User: What surface does this nanobody cover on the putative gamma-glutamylcyclotransferase from Moorella?

Target: MLKQEKIPIFVYGTLMSIHSNRMRSLGGDGPYLGVLHGYAIYQVAYDFPGIVPEPGGKVMGEVFYIPQQAFASLDRYEGVPDLYRREEAEVEMARGGTVRAQVYVWNGGPEGRKIPFSEQPWRPKV

Starting nanobody: EVQLVESGGGVVQPGGSLRLSCAASGFTLGRDLLYWYRQAAGIERELIASIINEFRTDYVKSVKGRFTISRDNSENTMYLQMNSLRAEDTGLYYCAKIKIVRIPGTSRIRLTGTYWGQGTLVTVSS

Structure prediction before any mutation:
């Protein structure tokens, strides 16, 4: 019996479970709370955030396990490769341990307001 | 010279419909971040709808389900279809864009400042 492999993805913005049903609609298992280290989150546009590498940074978010086939539609949603790039990073799981998960990283600089960890998870202004 | 020009405003009865257009000249809409804002008398300009690509549109609660943002890159034009109009929708409607610039010699981008149209007036009254 061939099992459908599900791939972990870390989401921190508009795809989080409190803002969207998209991850579950793609057959995702989750959410599982986690913290991504080594990145900082910025309000890069009026209506969405982005993360960039930053030593000592922390990003609060959620891990989902989604079918590999779902990444094509998520890449289109995130405007890959122009707006974001997708890469692997280690996520510290609230329930313990770490997971190497896919993450969407902003292709611009650290622009807009930096969101301190005490104000995370990210919320839309509207 | 780069311009955004709104059209399609007018006077309609409550429950009526209007379709606003935002034509771009001097540049291609392409992959820019595109927005509709409105401004009622005595109120700050508010974001009402955004479109990043064909898969990602967002709306504020007061217009969700009634308004639809879209774009036609072949006509270099963005649209706002407004249905079930209410008196509270009366105001000056602006299109706006945030230009995406690719940094030479890299895959990175930079968001530049917001470009605004002149506005088109929508009046909803019996």
């Amino acid at each position: 019996m061939l099992k459908q492999e599900k791939i972990p993805i870390f989401v921190y913005g508009t795809l989080m479970s409190i803002h969207s049903n998209r991850m579950r609609s793609l057959g995702g298992d989750g959410p599982y709370l986690g913290v991504l280290h080594g990145y900082a989150i910025y309000q890069v546009a009026y209506d969405f955030p982005g993360i960039v590498p930053e030593p000592g940074g922390k990003v609060m978010g959620e891990v989902f396990y989604i079918p590999q086939q779902a990444f094509a539609s998520l890449d289109r949603y995130e405007g890959v490769p122009d707006l974001y790039r997708r890469e692997e990073a280690e996520v510290e799981m609230a329930r313990g341990g770490t997971v190497r998960a896919q993450v969407y990283v902003w292709n611009g600089g650290p622009e807009g307001r930096k969101i301190p960890f005490s104000e995370q998870p990210w919320r839309p202004k509207v | 010279e780069v311009q955004l020009v709104e059209s399609g405003g007018g006077v309609v009865q409550p429950g009526g419909s209007l379709r606003l257009s935002c034509a771009a000249s001097g540049f291609t809409l392409g992959r820019d971040l595109l927005y509709w804002y409105r401004q009622a008398a005595g109120i700050e300009r508010e974001l009402i709808a955004s479109i990043i690509n064909e898969f990602r549109t967002d709306y504020v609660k007061s217009v969700k389900g009634r308004f639809t943002i879209s774009r036609d890159n072949s006509e270099n034009t963005m649209y706002l279809q407004m249905n079930s109009l209410r008196a509270e929708d009366t105001g000056l409607y602006y299109c706006a864009k945030i230009k995406i610039v690719r940094i030479p010699g890299t895959s990175r981008i930079r968001l530049t400042g917001t470009y605004w149209g002149q506005g088109t007036l929508v009046t909803v009254s019996s």

Expert: It covers a hydrophobic patch formed by target Phe48, Tyr77, Leu83 and Trp106, along with the acidic loop residues Asp47 and Asp82. Numbering is sequential along each chain, not by an antibody scheme. All structures and outcomes here come from computation, not experiment.

User: What does Arg31Tyr do in CDR1, where the arginine forms a salt bridge with target Asp82?

Expert: The predicted effect is negative, and no reliable binding geometry emerges. Tyrosine cannot supply the charge pairing, which may contribute.

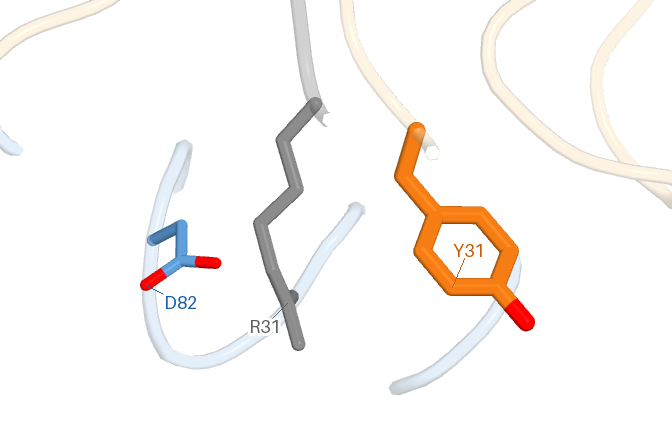
Arg31Tyr beside target Asp82, with the old side chain gray, the new one orange and target residues blue. Only one of the repeated predictions is pictured each time, with dashes for its possible hydrogen bonds; the description keeps to bonds found in a majority of the models.

User: What about Ser50Arg with Ser107Asn? Ser50 in CDR2 hydrogen-bonds to target Asp47, while Ser107 in CDR3 grazes target Asn107.

Expert: The pair is far inferior by the score, and its placement is uncertain. Arginine may be too bulky here despite its complementary charge, though neither edit is isolated.

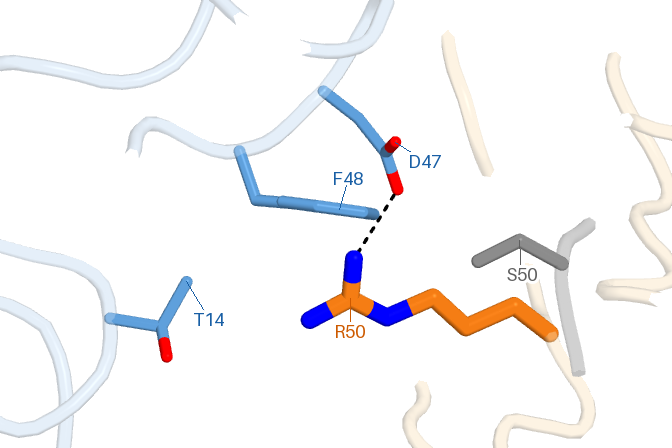
Ser50Arg with target Thr14, Asp47 and Phe48.

User: And Ile100Leu with Ile109Leu in CDR3? Both isoleucines touch target Leu83. Ile109 also meets target Asp82, Trp106 and Asn107, pairing backbones with the last.

Expert: This has a strongly negative predicted effect. No dependable complex is modelled, so I can only infer that side-chain shape matters at one or both positions.

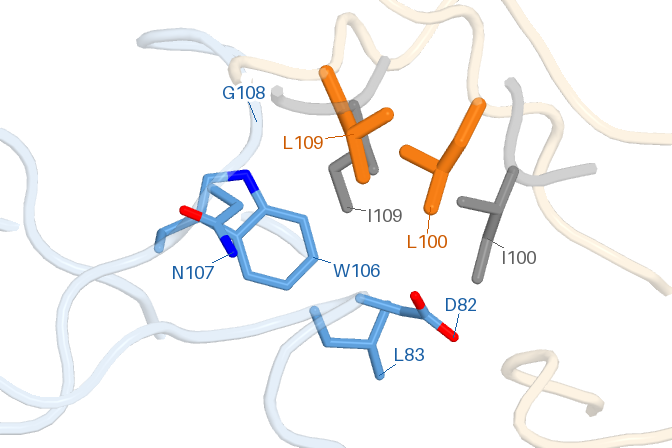
Ile100Leu and Ile109Leu with target Asp82, Leu83, Trp106 and Asn107.

User: How do Arg108Thr and Arg110Tyr fare? In CDR3, Arg108 rests against target Asn107 near the like-charged Arg85, and binder Arg110 skims target Glu111.

Expert: They are inferior by the score, without a trustworthy pose. Any relief of repulsion is apparently outweighed, but the contacts do not reveal by what.

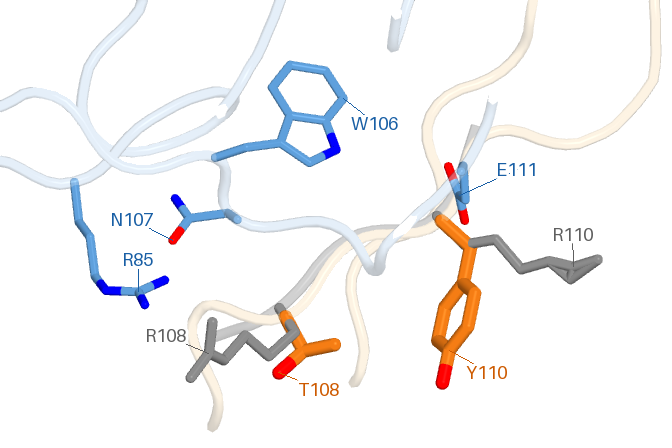
Arg108Thr and Arg110Tyr with target Arg85, Trp106, Asn107 and Glu111.

User: Ile52 in CDR2 lies against target Phe48. What happens with Ile52Thr?

Expert: The predicted effect is large and negative, and the binding mode is unresolved. A smaller, more polar side chain probably covers the aromatic ring poorly.

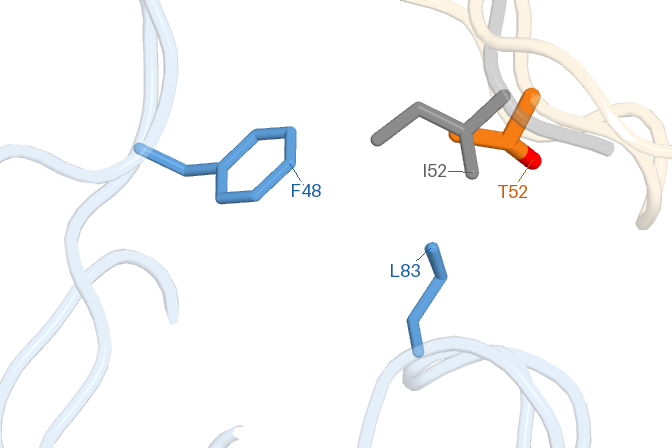
Ile52Thr laid onto the earlier design's pose, with target Phe48 and Leu83.

User: What about Ile109Leu alone, at the contact with target Asp82, Leu83, Trp106 and Asn107?

Expert: By the score it is far inferior, so the starting design remains the current lead. The variant cannot be placed reliably. Isoleucine branches next to the backbone, which may favor the extended shape that pairs with target Asn107; leucine branches farther out.

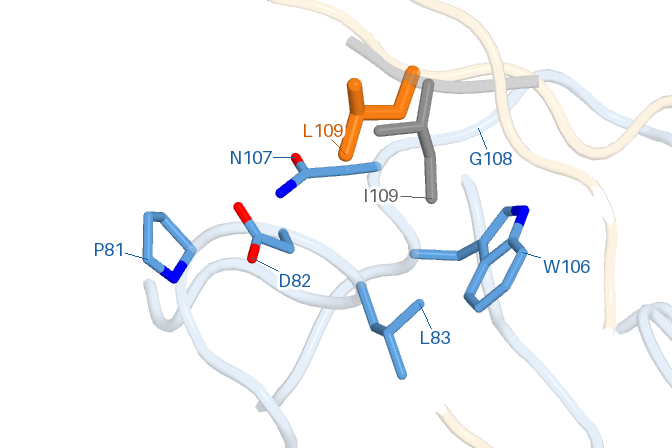
Ile109Leu with target Pro81, Asp82, Leu83, Trp106 and Asn107.

User: Asn53 in CDR2 hydrogen-bonds to the backbone of target Arg76, in a helix. What does Asn53Thr do?

Expert: It is superior by the score and becomes the current lead. Threonine keeps that bond, adds one to the backbone of target Tyr77, and nestles against Tyr77 and Gly79. Its compact, hydroxyl-bearing side chain seems to suit the helix end. Elsewhere, binder Leu47 gains contact with target Asp47 and binder Ser107 gains a backbone hydrogen bond to target Asn107, while binder Arg56 loses its salt bridge with target Glu78.

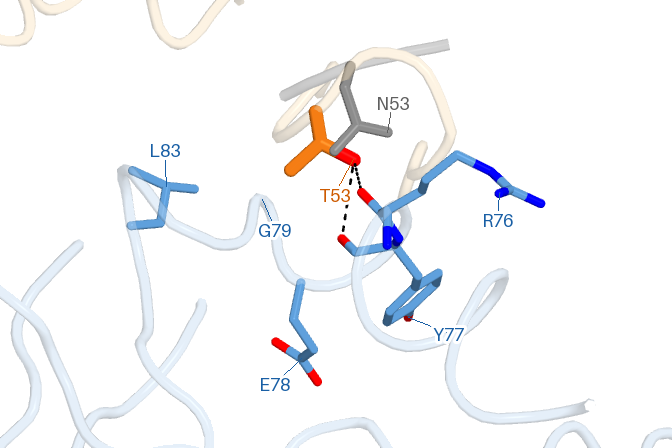
Asn53Thr with target Arg76, Tyr77, Glu78 and Gly79.

User: How does Ile109Leu fare on this background, where the isoleucine has the same contacts around target Trp106?

Expert: The predicted effect is again strongly negative, with no credible pose. The apparent shape preference persists.

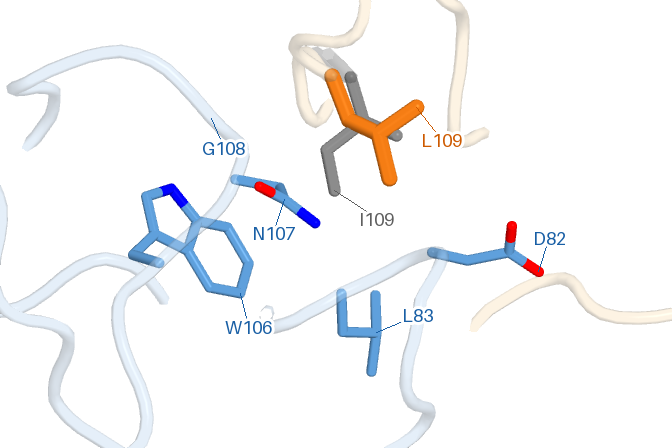
Ile109Leu with target Asp82, Leu83, Trp106, Asn107 and Gly108.

User: And Arg31His with Phe55Trp? Arg31 pairs with target Asp82, and Phe55 in CDR2 leans on target Arg76.

Expert: The score is essentially unchanged, so neither is kept. His31 makes no lasting contact, Trp55 still covers target Arg76, and binder Arg56 gains a hydrogen bond to target Tyr77. The salt bridge seems dispensable here, so lost charge may not fully explain Arg31Tyr, unless the tryptophan compensates.

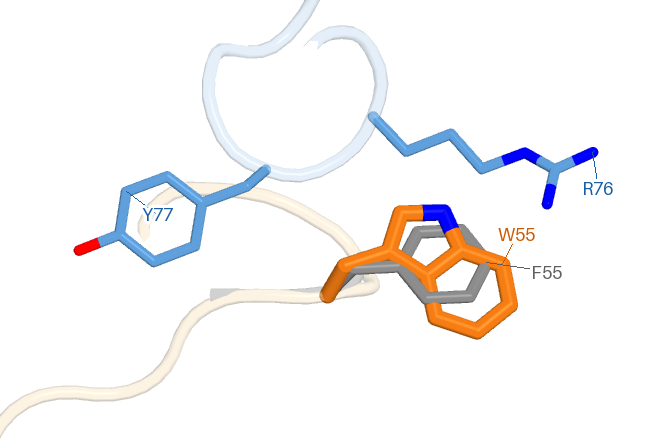
Phe55Trp with target Arg76 and Tyr77.

User: What of Ile109Phe with Arg110Tyr, changing the residue against target Trp106 and its neighbor that brushes target Glu111?

Expert: That trial is inferior by the score. Phe109 keeps the backbone pairing and reaches target Gly108 and Gly109, but leaves Asp82. Tyr110 remains marginal. Binder Leu111 gains a backbone bond to target Glu111, while binder Ile100 loses its packing and Ser107 its bond. The larger ring may displace the loop, though its role is not isolated.

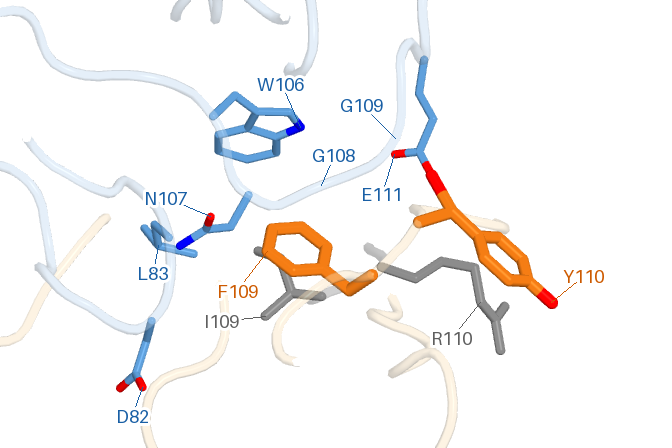
Ile109Phe and Arg110Tyr with target Asp82, Leu83, Trp106, Asn107 and Glu111.

User: What about Thr53Ile with Leu111Val? Thr53 bonds to the target's helix backbone, and Leu111 in CDR3 contacts target Trp106.

Expert: Together they have a large negative predicted effect, leaving the complex uncertain. Isoleucine lacks the hydroxyl, and valine may fall short of the tryptophan; either could be responsible.

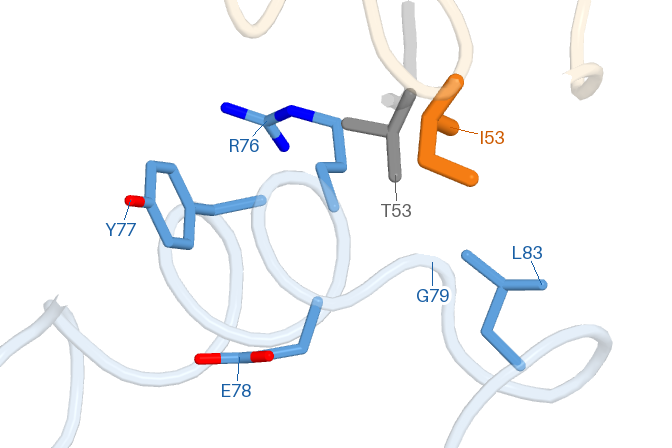
Thr53Ile with target Arg76, Tyr77, Glu78 and Gly79.

User: And Lys99Glu with Ile109Leu? Lys99 in CDR3 has no stable target contact, while Ile109 sits against target Trp106 and its neighbors.

Expert: The design is far inferior by the score and has no reliable placement. Ile109Leu alone does similar harm, so this says little about the charge reversal.

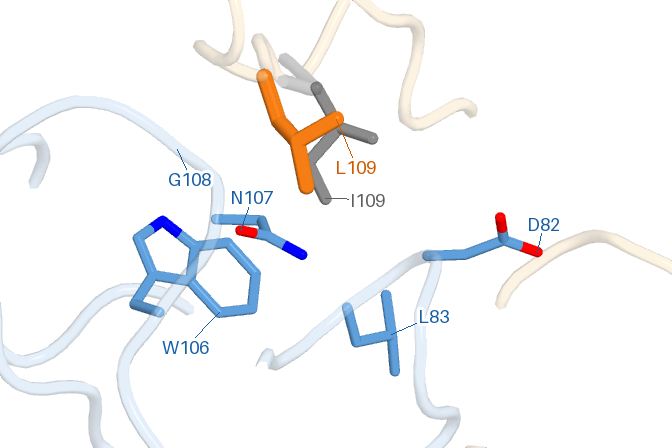
Ile109Leu with target Asp82, Leu83, Trp106 and Asn107.

User: Arg56 in CDR2 lies along target Thr14 and Tyr77. What does Arg56Ser do?

Expert: Its predicted effect is sharply negative, with no convincing pose. The current lead already lacks the salt bridge to target Glu78, so the likelier loss is the long side chain's packing.

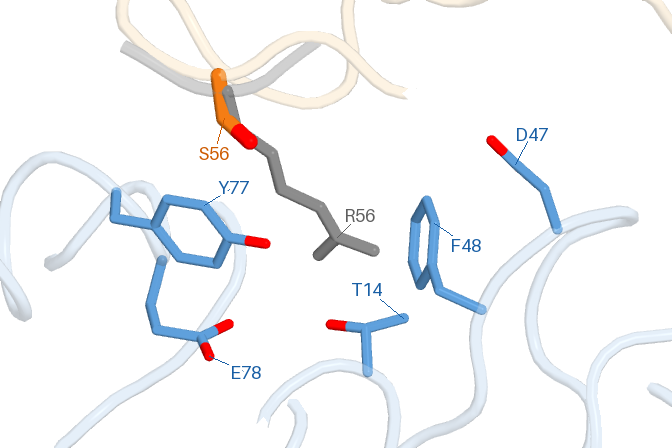
Arg56Ser laid onto the earlier design's pose, with target Thr14, Tyr77 and Glu78.

User: How about Ile100Val with Thr112Gly in CDR3? Ile100 touches target Leu83, and Thr112 has no persistent target contact.

Expert: The predicted effect is positive, and both edits enter the current lead. Val100 still touches target Leu83, binder Ile109 no longer does, and Gly112 stays unengaged. Smaller residues may let the loop settle, but the contacts do not explain the gain.

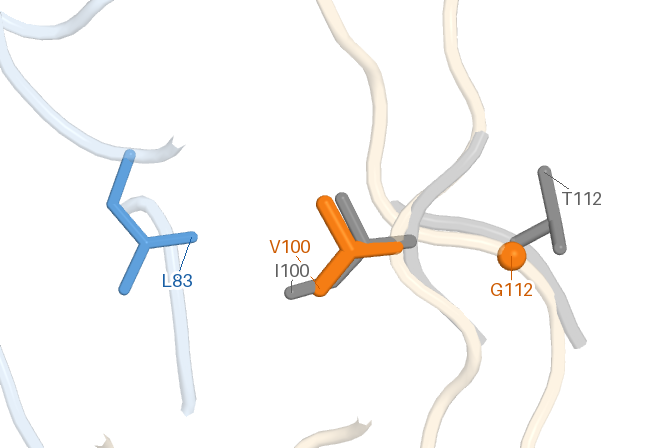
Ile100Val and Thr112Gly with target Leu83.

User: And Lys99Pro with Ser107Gly? Lys99 has no steady partner, while Ser107 bonds through its backbone to target Asn107.

Expert: This pair is superior by the score and is carried forward. Gly107 keeps the bond, and Pro99 makes no lasting contact. Proline might stiffen the loop or glycine ease a turn, but the trial cannot separate them.

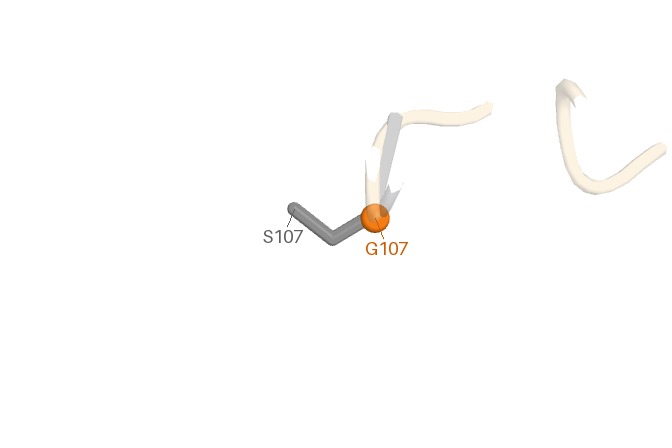
Ser107Gly, with no target residue close enough to be drawn.

User: What about Leu33Val with Arg56Lys? Leu33 in CDR1 touches target Phe48, and Arg56 meets target Thr14 and Tyr77.

Expert: By the score, the result is inferior to the current lead. Both positions keep their partners, and Lys56 adds a salt bridge with target Glu78. Binder Phe55 gains a backbone bond to target Arg22, and binder Asp58 no longer sits near the like-charged target Asp47. These favorable-looking changes do not explain the outcome; the smaller side chains may fit less snugly.

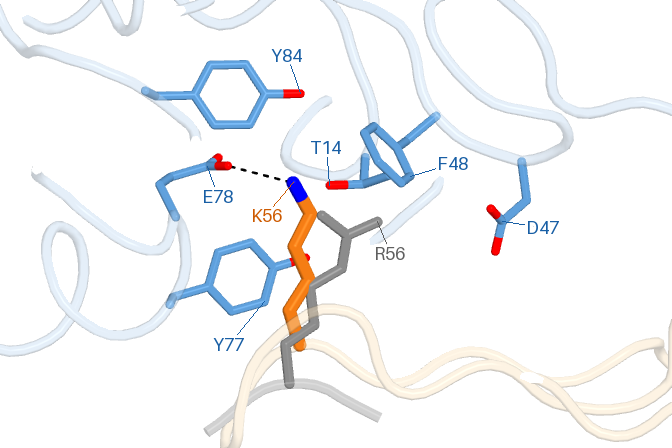
Arg56Lys with target Thr14, Phe48, Tyr77 and Glu78.

User: Which design is best overall?

Expert: The one carrying Asn53Thr, Lys99Pro, Ile100Val, Ser107Gly and Thr112Gly. It is far superior to the start by the score, and its interface is confidently predicted.

Final nanobody: EVQLVESGGGVVQPGGSLRLSCAASGFTLGRDLLYWYRQAAGIERELIASIITEFRTDYVKSVKGRFTISRDNSENTMYLQMNSLRAEDTGLYYCAKIPVVRIPGTGRIRLGGTYWGQGTLVTVSS

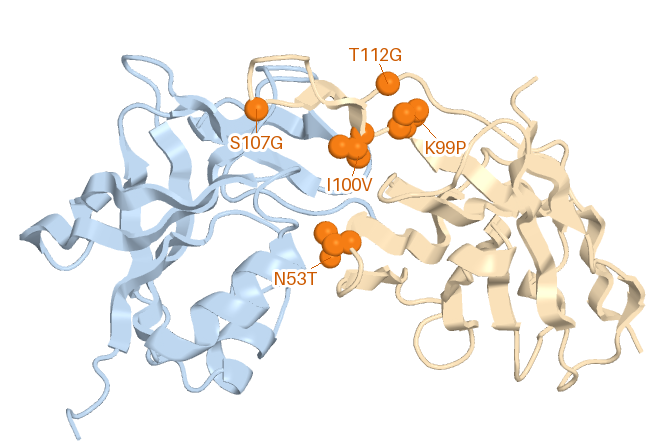
The final complex, target pale blue and binder pale orange, with side chains that differ from the start as orange spheres.

User: What does this target want from a binder?

Expert: In CDR2, the predictions favor hydrophobic Ile52 against target Phe48, a small hydrogen-bonding Thr53 at the target's helix end, and long Arg56 across target Thr14 and Tyr77. In CDR3, they favor Ile109 against target Trp106, its backbone paired with Asn107. The loop also benefits from Val100 with Gly112 and Pro99 with Gly107, each supported only as a pair.

The best design retains binder Tyr35 and Ser50 bonding to target Asp47, Arg102 pairing with target Asp82, and Leu33 and Leu111 on the target's aromatic rings.

The predictions argue against leucine at binder position 109, threonine at 52, serine at 56 and tyrosine at 31, and less certainly against bulk at 50. Overall, they appear to favor close side-chain fit over additional salt bridges.